# Shaping a minibinder for a sugar phosphate isomerase/epimerase

The target was a sugar phosphate isomerase/epimerase from Verrucomicrobiota.

Target sequence: MITRRQFLGTLPAAALLPSLSHSAVAAESFRLRYILSSAMYGEMPLADILPEASKTGAEAIDIWCRVHGNQREQITEMGDAAFEALLEKNNVRLGVSTRYPLGPFKLQEEMAWVKKMGGKIVLCGSSGPKEPEGAEAKAAVQKFLEDMKPHVAKAEELGVTIAIENHDKQALFHPDSLRYFAEFNRSKNLGVAFAPHHLHRWEDQIPTLLRELGSHQIPFIYFQEHSEAIRNKVAKEIEMQQMPGFGGGLDYRPIVKVLREIQYAGYVEIFMHPTPRGIPILPTVPEITAAINKSREYIERCLKQTV

Starting binder sequence: MTPEEKKEWAQELADQFNKFLPYVTKDTGITDKEEILKMMLSQMNLEDIDPDVLSELKKLVLK

Folding the sequences together gives this model.
Amino acid sequence: MITRRQFLGTLPAAALLPSLSHSAVAAESFRLRYILSSAMYGEMPLADILPEASKTGAEAIDIWCRVHGNQREQITEMGDAAFEALLEKNNVRLGVSTRYPLGPFKLQEEMAWVKKMGGKIVLCGSSGPKEPEGAEAKAAVQKFLEDMKPHVAKAEELGVTIAIENHDKQALFHPDSLRYFAEFNRSKNLGVAFAPHHLHRWEDQIPTLLRELGSHQIPFIYFQEHSEAIRNKVAKEIEMQQMPGFGGGLDYRPIVKVLREIQYAGYVEIFMHPTPRGIPILPTVPEITAAINKSREYIERCLKQTV
Amino acid sequence: MTPEEKKEWAQELADQFNKFLPYVTKDTGITDKEEILKMMLSQMNLEDIDPDVLSELKKLVLK
Repeated sequence: MITRRQFLGTLPAAALLPSLSHSAVAAESFRLRYILSSAMYGEMPLADILPEASKTGAEAIDIWCRVHGNQREQITEMGDAAFEALLEKNNVRLGVSTRYPLGPFKLQEEMAWVKKMGGKIVLCGSSGPKEPEGAEAKAAVQKFLEDMKPHVAKAEELGVTIAIENHDKQALFHPDSLRYFAEFNRSKNLGVAFAPHHLHRWEDQIPTLLRELGSHQIPFIYFQEHSEAIRNKVAKEIEMQQMPGFGGGLDYRPIVKVLREIQYAGYVEIFMHPTPRGIPILPTVPEITAAINKSREYIERCLKQTV
Repeated sequence: MTPEEKKEWAQELADQFNKFLPYVTKDTGITDKEEILKMMLSQMNLEDIDPDVLSELKKLVLK
């Protein structure tokens, strides 16, 4: 019975060749699934942002609210039907609703809205003690997962995923907490919005953490770098170093190598924070789009170099 | 930062606070301005903001 269900049990020695060929073809055909952040454009009209998705290789939009942008509020004002029309006009789908002010315990109505709009993810930060390690991290993650149960149950009912960003000054930050999350989480509808820029003190651990979580626990990855500009007002050139390939120094080759190895199927988002939040990262739509594409070209070069 | 740069930064943050206030109140039900200010600063990664900038910011938005 088991041998008859095994793909290899019905073929000659060439059955191993199709299995190896399948892995080799999958590795060579591996592609990153880009999503465009509305927050990169500050408070610009959504109608001006959505055409940029195809120009940046993005298949979906990540809709942000205040303080980081305001496109969620723009959608509330125009109404769901008008938003759906804009998505259709631009051949872009809703991917993510990023709602830090609601998260993690006020997401259920937003999850229903995301489902209604054909989207996949609601995204926010964690709750609990700040930056726990060791046994405190274990307890914090167990408590967080317990408190999330009714919200995860709703996400499962709707077929929507909750993505929790690992973030400084929050419960899900230290590698210990990420490892405990990977160990204790049992739901396909709860995962990590993986933020390498919050792991800058542990850059050498990023590939291992990605493997331990696996693609199924990472619905979303930020392609961003740590910078003093995240917390401080600095010259624009230094601020732009948060974007991969702008001189910030994080080597994306080991990161994208692991993404290929685990056959990562979630979203990747090239991102930075302007200072203050809520303004566009650069003065014009074409400039913002060009900066995102500069990072995408760097990332794609890294991916080619890791074949 | 110079004192002039601190005032300019505080004004930029105050402008963002005044935009943030009505939307977060609607979304969360929170109406206390000091609580909303702490929330905004946390979401901006500015929990450790310069005390002189914070003092000026509070003058602009809590009065």

All structures and binding effects described here were predicted by computation, and none was measured.

## The binder's loop

Round 1 made the substitution N45->D, which ranked better and became the current lead. In the binder's loop, N45 had hydrogen-bonded to the target's H167 and rested against I230 and R231, with a backbone hydrogen bond to the latter. Aspartate, similar in shape but negatively charged, kept only the I230 contact and added a salt bridge to the target's R277. That pairing probably outweighed both the lost bonds and the nearby negative charge of the target's D168.

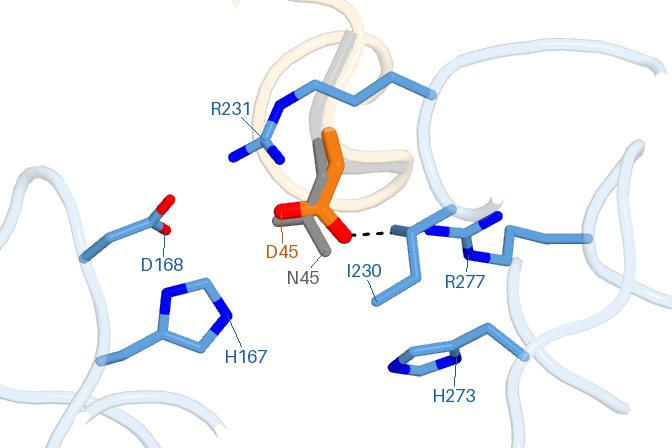
N45->D, with the old side chain in gray, the new one in orange, and target residues including H167, D168, I230, R231 and R277 in blue. Throughout, dashed lines are the polar contacts of just the one model drawn; the text goes by what most predictions agree on, which may be fewer bonds.

In round 2, D45->M left predicted affinity about the same, so D45 stayed. Methionine gave up the salt bridge but escaped the like charge, lay against the target's H167, H198, I230 and R231, and restored the backbone hydrogen bond to R231. This site seemed to accept either a charge pair or broader packing by a flexible, nonpolar side chain.

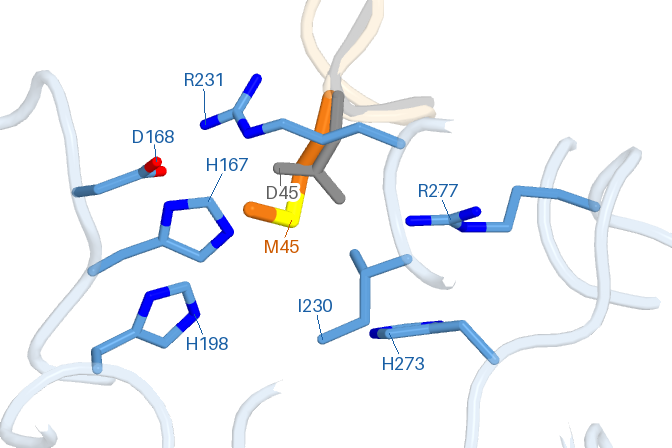
D45->M among target residues including H167, H198, I230, R231 and R277.

Round 3 tried D48->R, which ranked far worse and was discarded. D48, also in the loop, had formed a salt bridge with the target's K169. With arginine there, the binder could not be placed reliably on the target, leaving no new contacts to interpret. A positive side chain facing a lysine was a plausible cause, since it would turn attraction into repulsion.

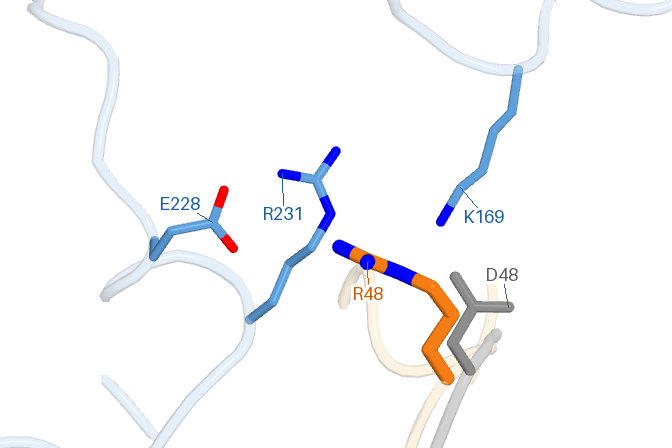
D48->R with the target's K169, E228 and R231.

Predicted affinity decreased with E47->L in round 4, and the current lead kept its glutamate. E47 had leaned against the target's K169, whereas leucine found no lasting partner. Even without a salt bridge, an acidic side chain may have helped hold this part of the loop near the lysine.

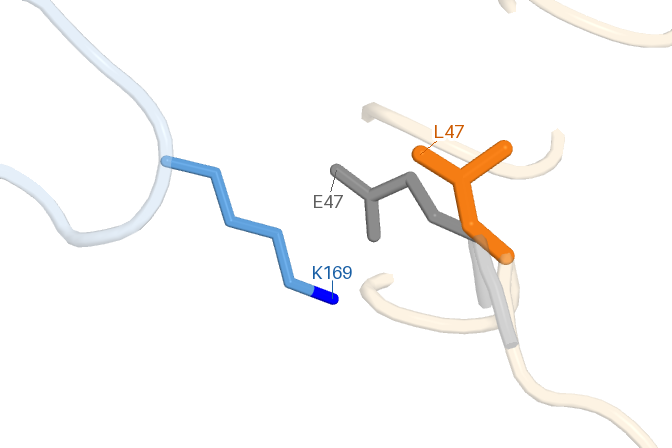
E47->L beside the target's K169.

## The faces of the two helices

Round 5 introduced D27->S, which was predicted to be harmful and was not kept. From the binder's first helix, D27 had made a salt bridge with the target's R99. The shorter, uncharged serine only grazed R99 and L102. Elsewhere, the binder's Q16 lost its hydrogen bond to the backbone of the target's R277, and the binder's K19 no longer held its charge near the target's R66. The missing salt bridge was the simplest explanation.

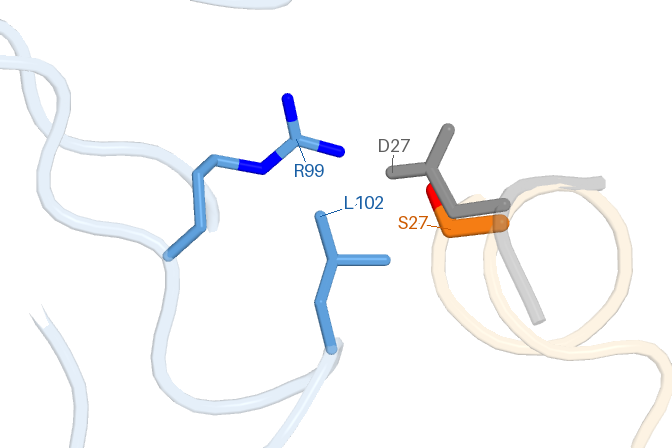
D27->S with the target's R99 and L102.

F20->M, in round 6, was predicted to be harmless but brought no gain, so F20 remained. Its ring, on the first helix, had covered the target's R66, V67 and P101, while methionine reached only V67. The binder's K19 and Y23 also lost contact with the target's R66 and E73, respectively. These losses may have been offset as the binder's Q43 met the target's V67 and D45 formed a salt bridge with the target's R231.

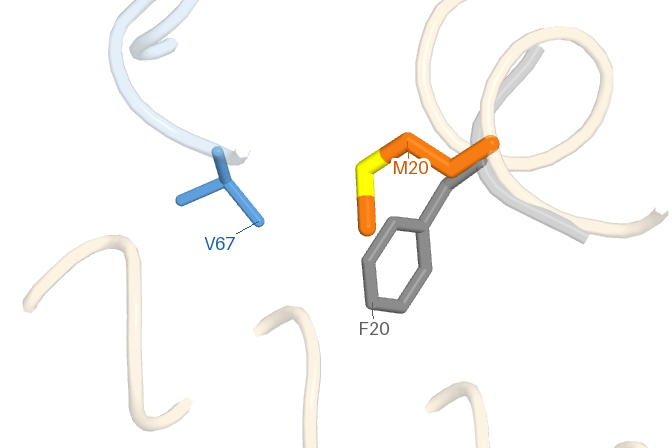
F20->M near the target's V67, with the old binder laid onto the new pose.

With Q43->M in round 7, predicted affinity increased, and this design became the current lead. On the second helix, Q43 had sat against the target's Y100 and P101 and made a backbone hydrogen bond to H68. Methionine preserved that bond and nestled against V67, H68 and P101. Valine and proline offer mostly nonpolar surface, which likely suited methionine better than glutamine's polar amide.

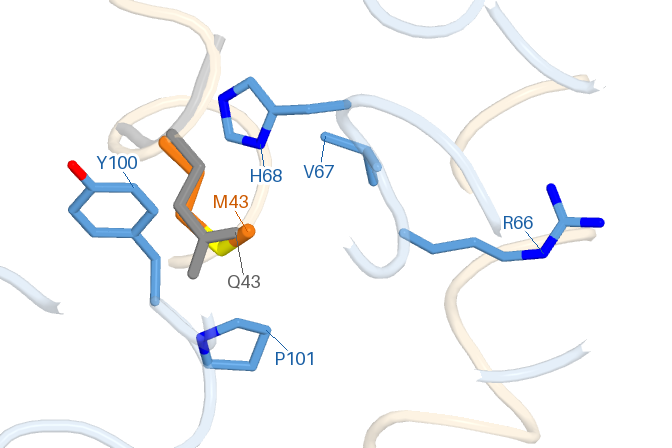
Q43->M with the target's R66, V67, H68, Y100 and P101.

## Between the loop and the first helix

Round 8 tested E47->D, which ranked about the same, leaving E47 in place. The shorter acid turned a simple contact with the target's K169 into a salt bridge. Charge pairs exposed to water often add little, and either acid appeared adequate in this design, where leucine had fallen short earlier.

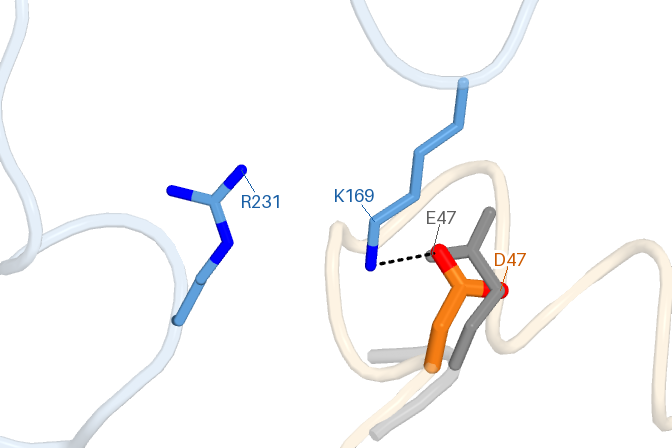
E47->D with the target's K169 and R231.

Round 9 combined K19->F + L46->A, and predicted affinity decreased sharply. Neither was kept. On the first helix, K19 had formed a salt bridge with the target's E43 and lain along R66 despite their like charges, while L46 in the loop had rested on the target's R231. The variant yielded no trustworthy bound arrangement. Losing the charge pair, adding a bulky ring or trimming the leucine could each have mattered, and their effects could not be separated.

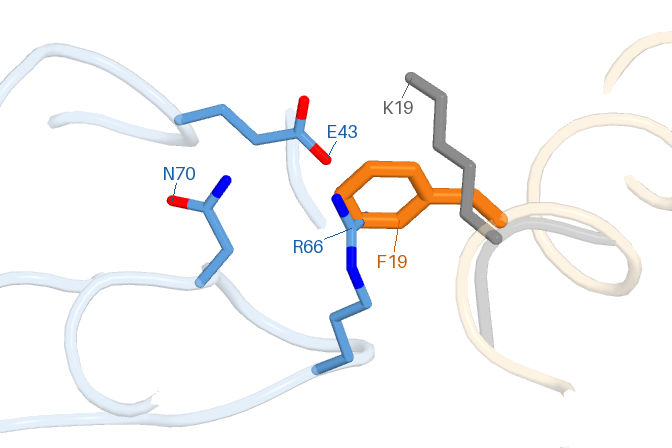
K19->F near the target's E43, R66 and N70, with the variant laid onto the earlier design's pose.

## Along the first helix

The pair in round 10, Q16->N + L21->Y, made no appreciable difference to the ranking and was not carried forward. The binder's Q16 had hydrogen-bonded to the backbone of the target's R277, and the shorter asparagine touched V67 instead. Binder position 21 had no consistent contact with the target as either leucine or tyrosine.

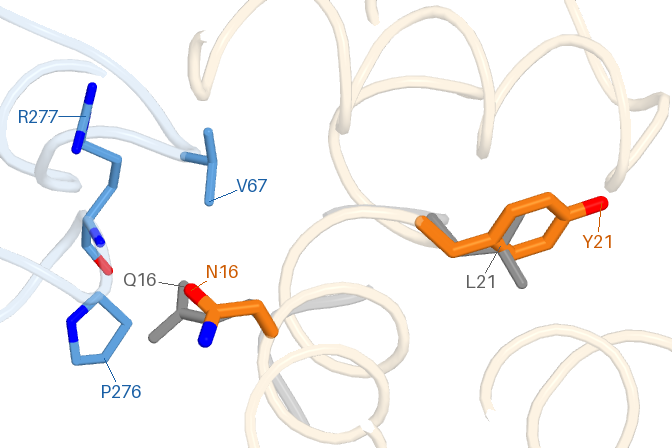
Q16->N + L21->Y with the target's V67, P276 and R277.

In round 11, F20->T + Y23->A was predicted to be helpful, and both substitutions entered the current lead. F20 had pressed against the target's R66, V67 and P101, but threonine only skimmed R66 and V67. Alanine retained tyrosine's contacts with the target's R66 and E73. Meanwhile, the binder's D27 came near the like charge of E73, and its Q16 lost the hydrogen bond to the target's R277.

These contacts did not explain the gain. Removing the large rings may have let the helix settle more comfortably, but neither substitution could be credited alone.

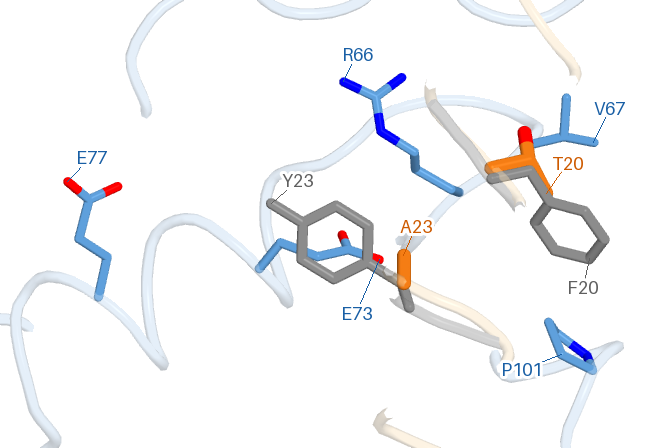
F20->T + Y23->A with the target's R66, V67, E73, E77 and P101.

Round 12 applied Q16->N by itself, and the design ranked worse, so Q16 stayed. In the current lead, this glutamine lightly brushed the target's E43, R66, V67 and the stretch from P276 to I279. Asparagine hydrogen-bonded to the backbone of R277, and the binder's T20 gained a hydrogen bond to the target's R66. The added bonds left the decline unexplained. The same substitution had been tolerated in round 10, alongside different residues at positions 20, 21 and 23, suggesting that its effect depended on its neighbors.

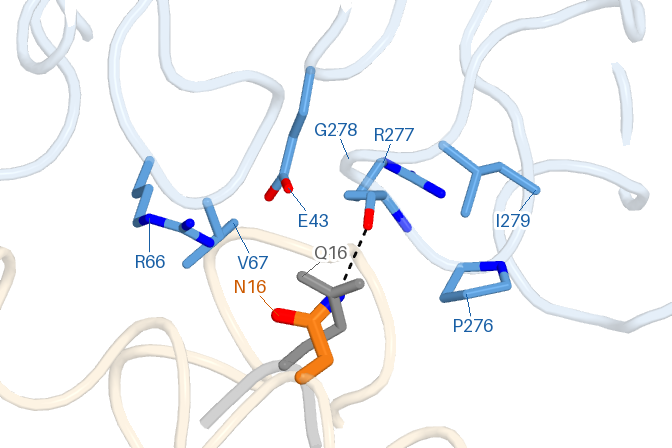
Q16->N among the target's E43, R66, V67 and P276 to I279.

Q16->N + E47->D, in round 13, was predicted to be very harmful and was dropped. N16 again traded glutamine's light contacts for a hydrogen bond to the target's R277 backbone, while D47 in the loop stayed against the target's K169 and added a salt bridge. The binder's T20 settled against the target's R66 and V67, and the target's P276 lost the binder's M44 but gained E12. The drop exceeded that for Q16->N alone, so E47->D seemed to carry a cost here that it had not shown in round 8.

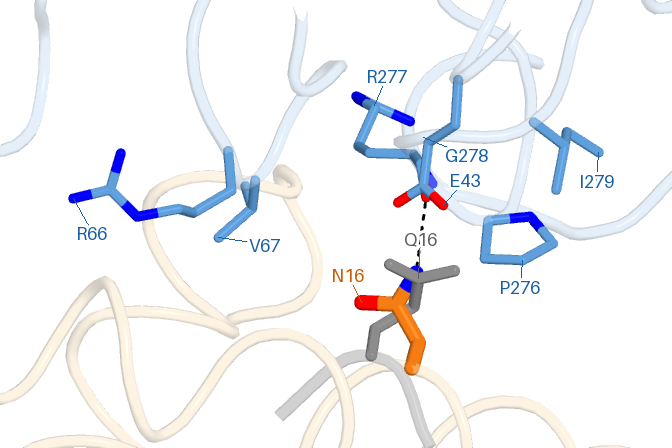
Q16->N in round 13, with the target's E43, R66, V67 and P276 to I279.

Round 14 brought A23->I and a large decrease in predicted affinity, so alanine was retained. Both side chains touched the target's R66 and E73. With isoleucine, however, the binder's M43 lost contact with the target's Y100, and the charge of the binder's K19 moved away from R66. Size alone was an uncertain explanation, since earlier leads had carried tyrosine here. Isoleucine branches close to the backbone and favors helices less than alanine does, which may have disturbed how the helix sat.

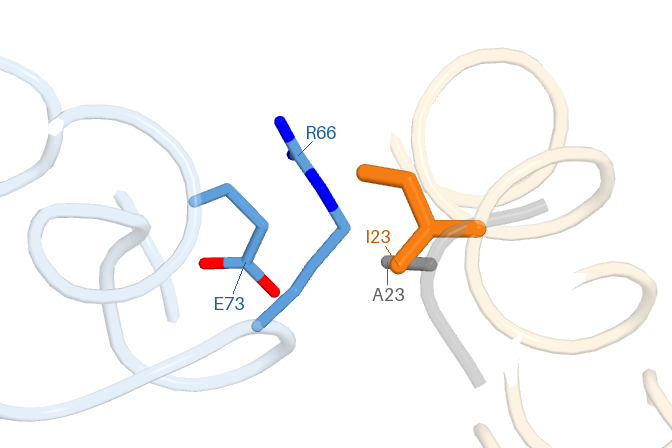
A23->I with the target's R66 and E73.

D27->E ranked far worse in round 15 and was rejected. Glutamate kept the salt bridge to the target's R99 and avoided the like charge of E73, but lost aspartate's contact with L102. The binder's A23 and M44 also parted from the target's R66 and P276, respectively, although its E47 gained a salt bridge to the target's R231. Together with the serine in round 5, this suggested that position 27 needed both a negative charge and a short reach.

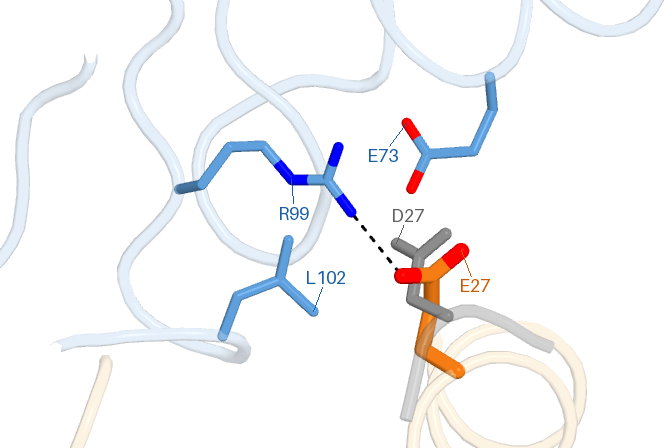
D27->E with the target's E73, R99 and L102.

In round 16, V24->G was predicted to be strongly harmful, and the current lead stood. The binder's V24 had only just reached the target's P101, and glycine made no stable contact. Changes spread along the helix: K19 and A23 lost their contacts with the target's R66 and E73, while the binder's M1, L13 and Q16 gained contacts with the target's K233, P276 and R277, respectively. Glycine tends to loosen helices, so valine may have mattered mainly by supporting the binder's own structure.

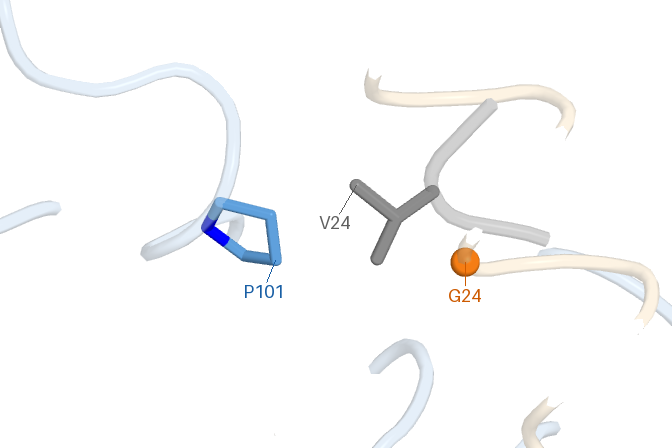
V24->G beside the target's P101.

## The whole interface

The best design overall came from round 11. It carried F20->T + Y23->A + Q43->M + N45->D, ranked far better than the starting binder, and had a confidently predicted interface.

Final binder sequence: MTPEEKKEWAQELADQFNKTLPAVTKDTGITDKEEILKMMLSMMDLEDIDPDVLSELKKLVLK

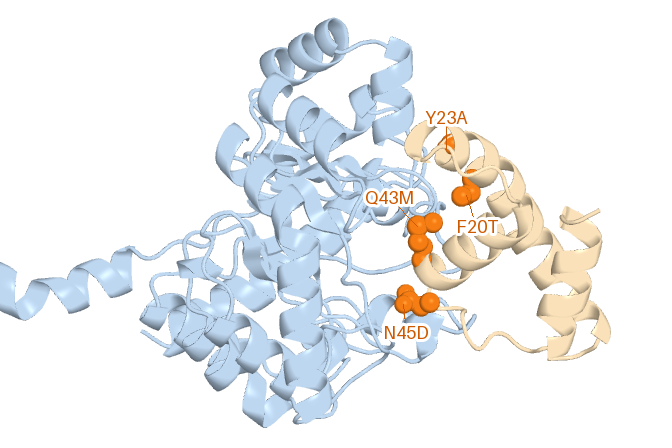
The whole final complex, with the target in pale blue, the binder in pale orange, and the side chains that differ from the start as orange spheres.

The predictions favored a nonpolar patch supported by well-placed charges. The binder's M43 covered the target's V67, Y100 and P101, and its M44 covered V67, P276 and R277, with each also making a backbone hydrogen bond. In the loop, the preferred residues were aspartate at 48 and glutamate at 47, both facing the target's K169, and either aspartate or methionine at 45. L46 lay against the target's R231, and the binder's K19 paired with the target's E43, though those two were only changed together. The binder's W9 and E12 both met the target's K233 but, like M44, were never varied.

On the first helix, the predictions favored a short acid at 27 for the target's R99, threonine at 20 together with alanine at 23, and keeping Q16 and V24 despite their faint contacts. They disfavored a positive charge at 48, leucine at 47, serine or glutamate at 27, isoleucine at 23 and glycine at 24. An extra hydrogen bond or salt bridge was not, by itself, a dependable sign of higher predicted affinity.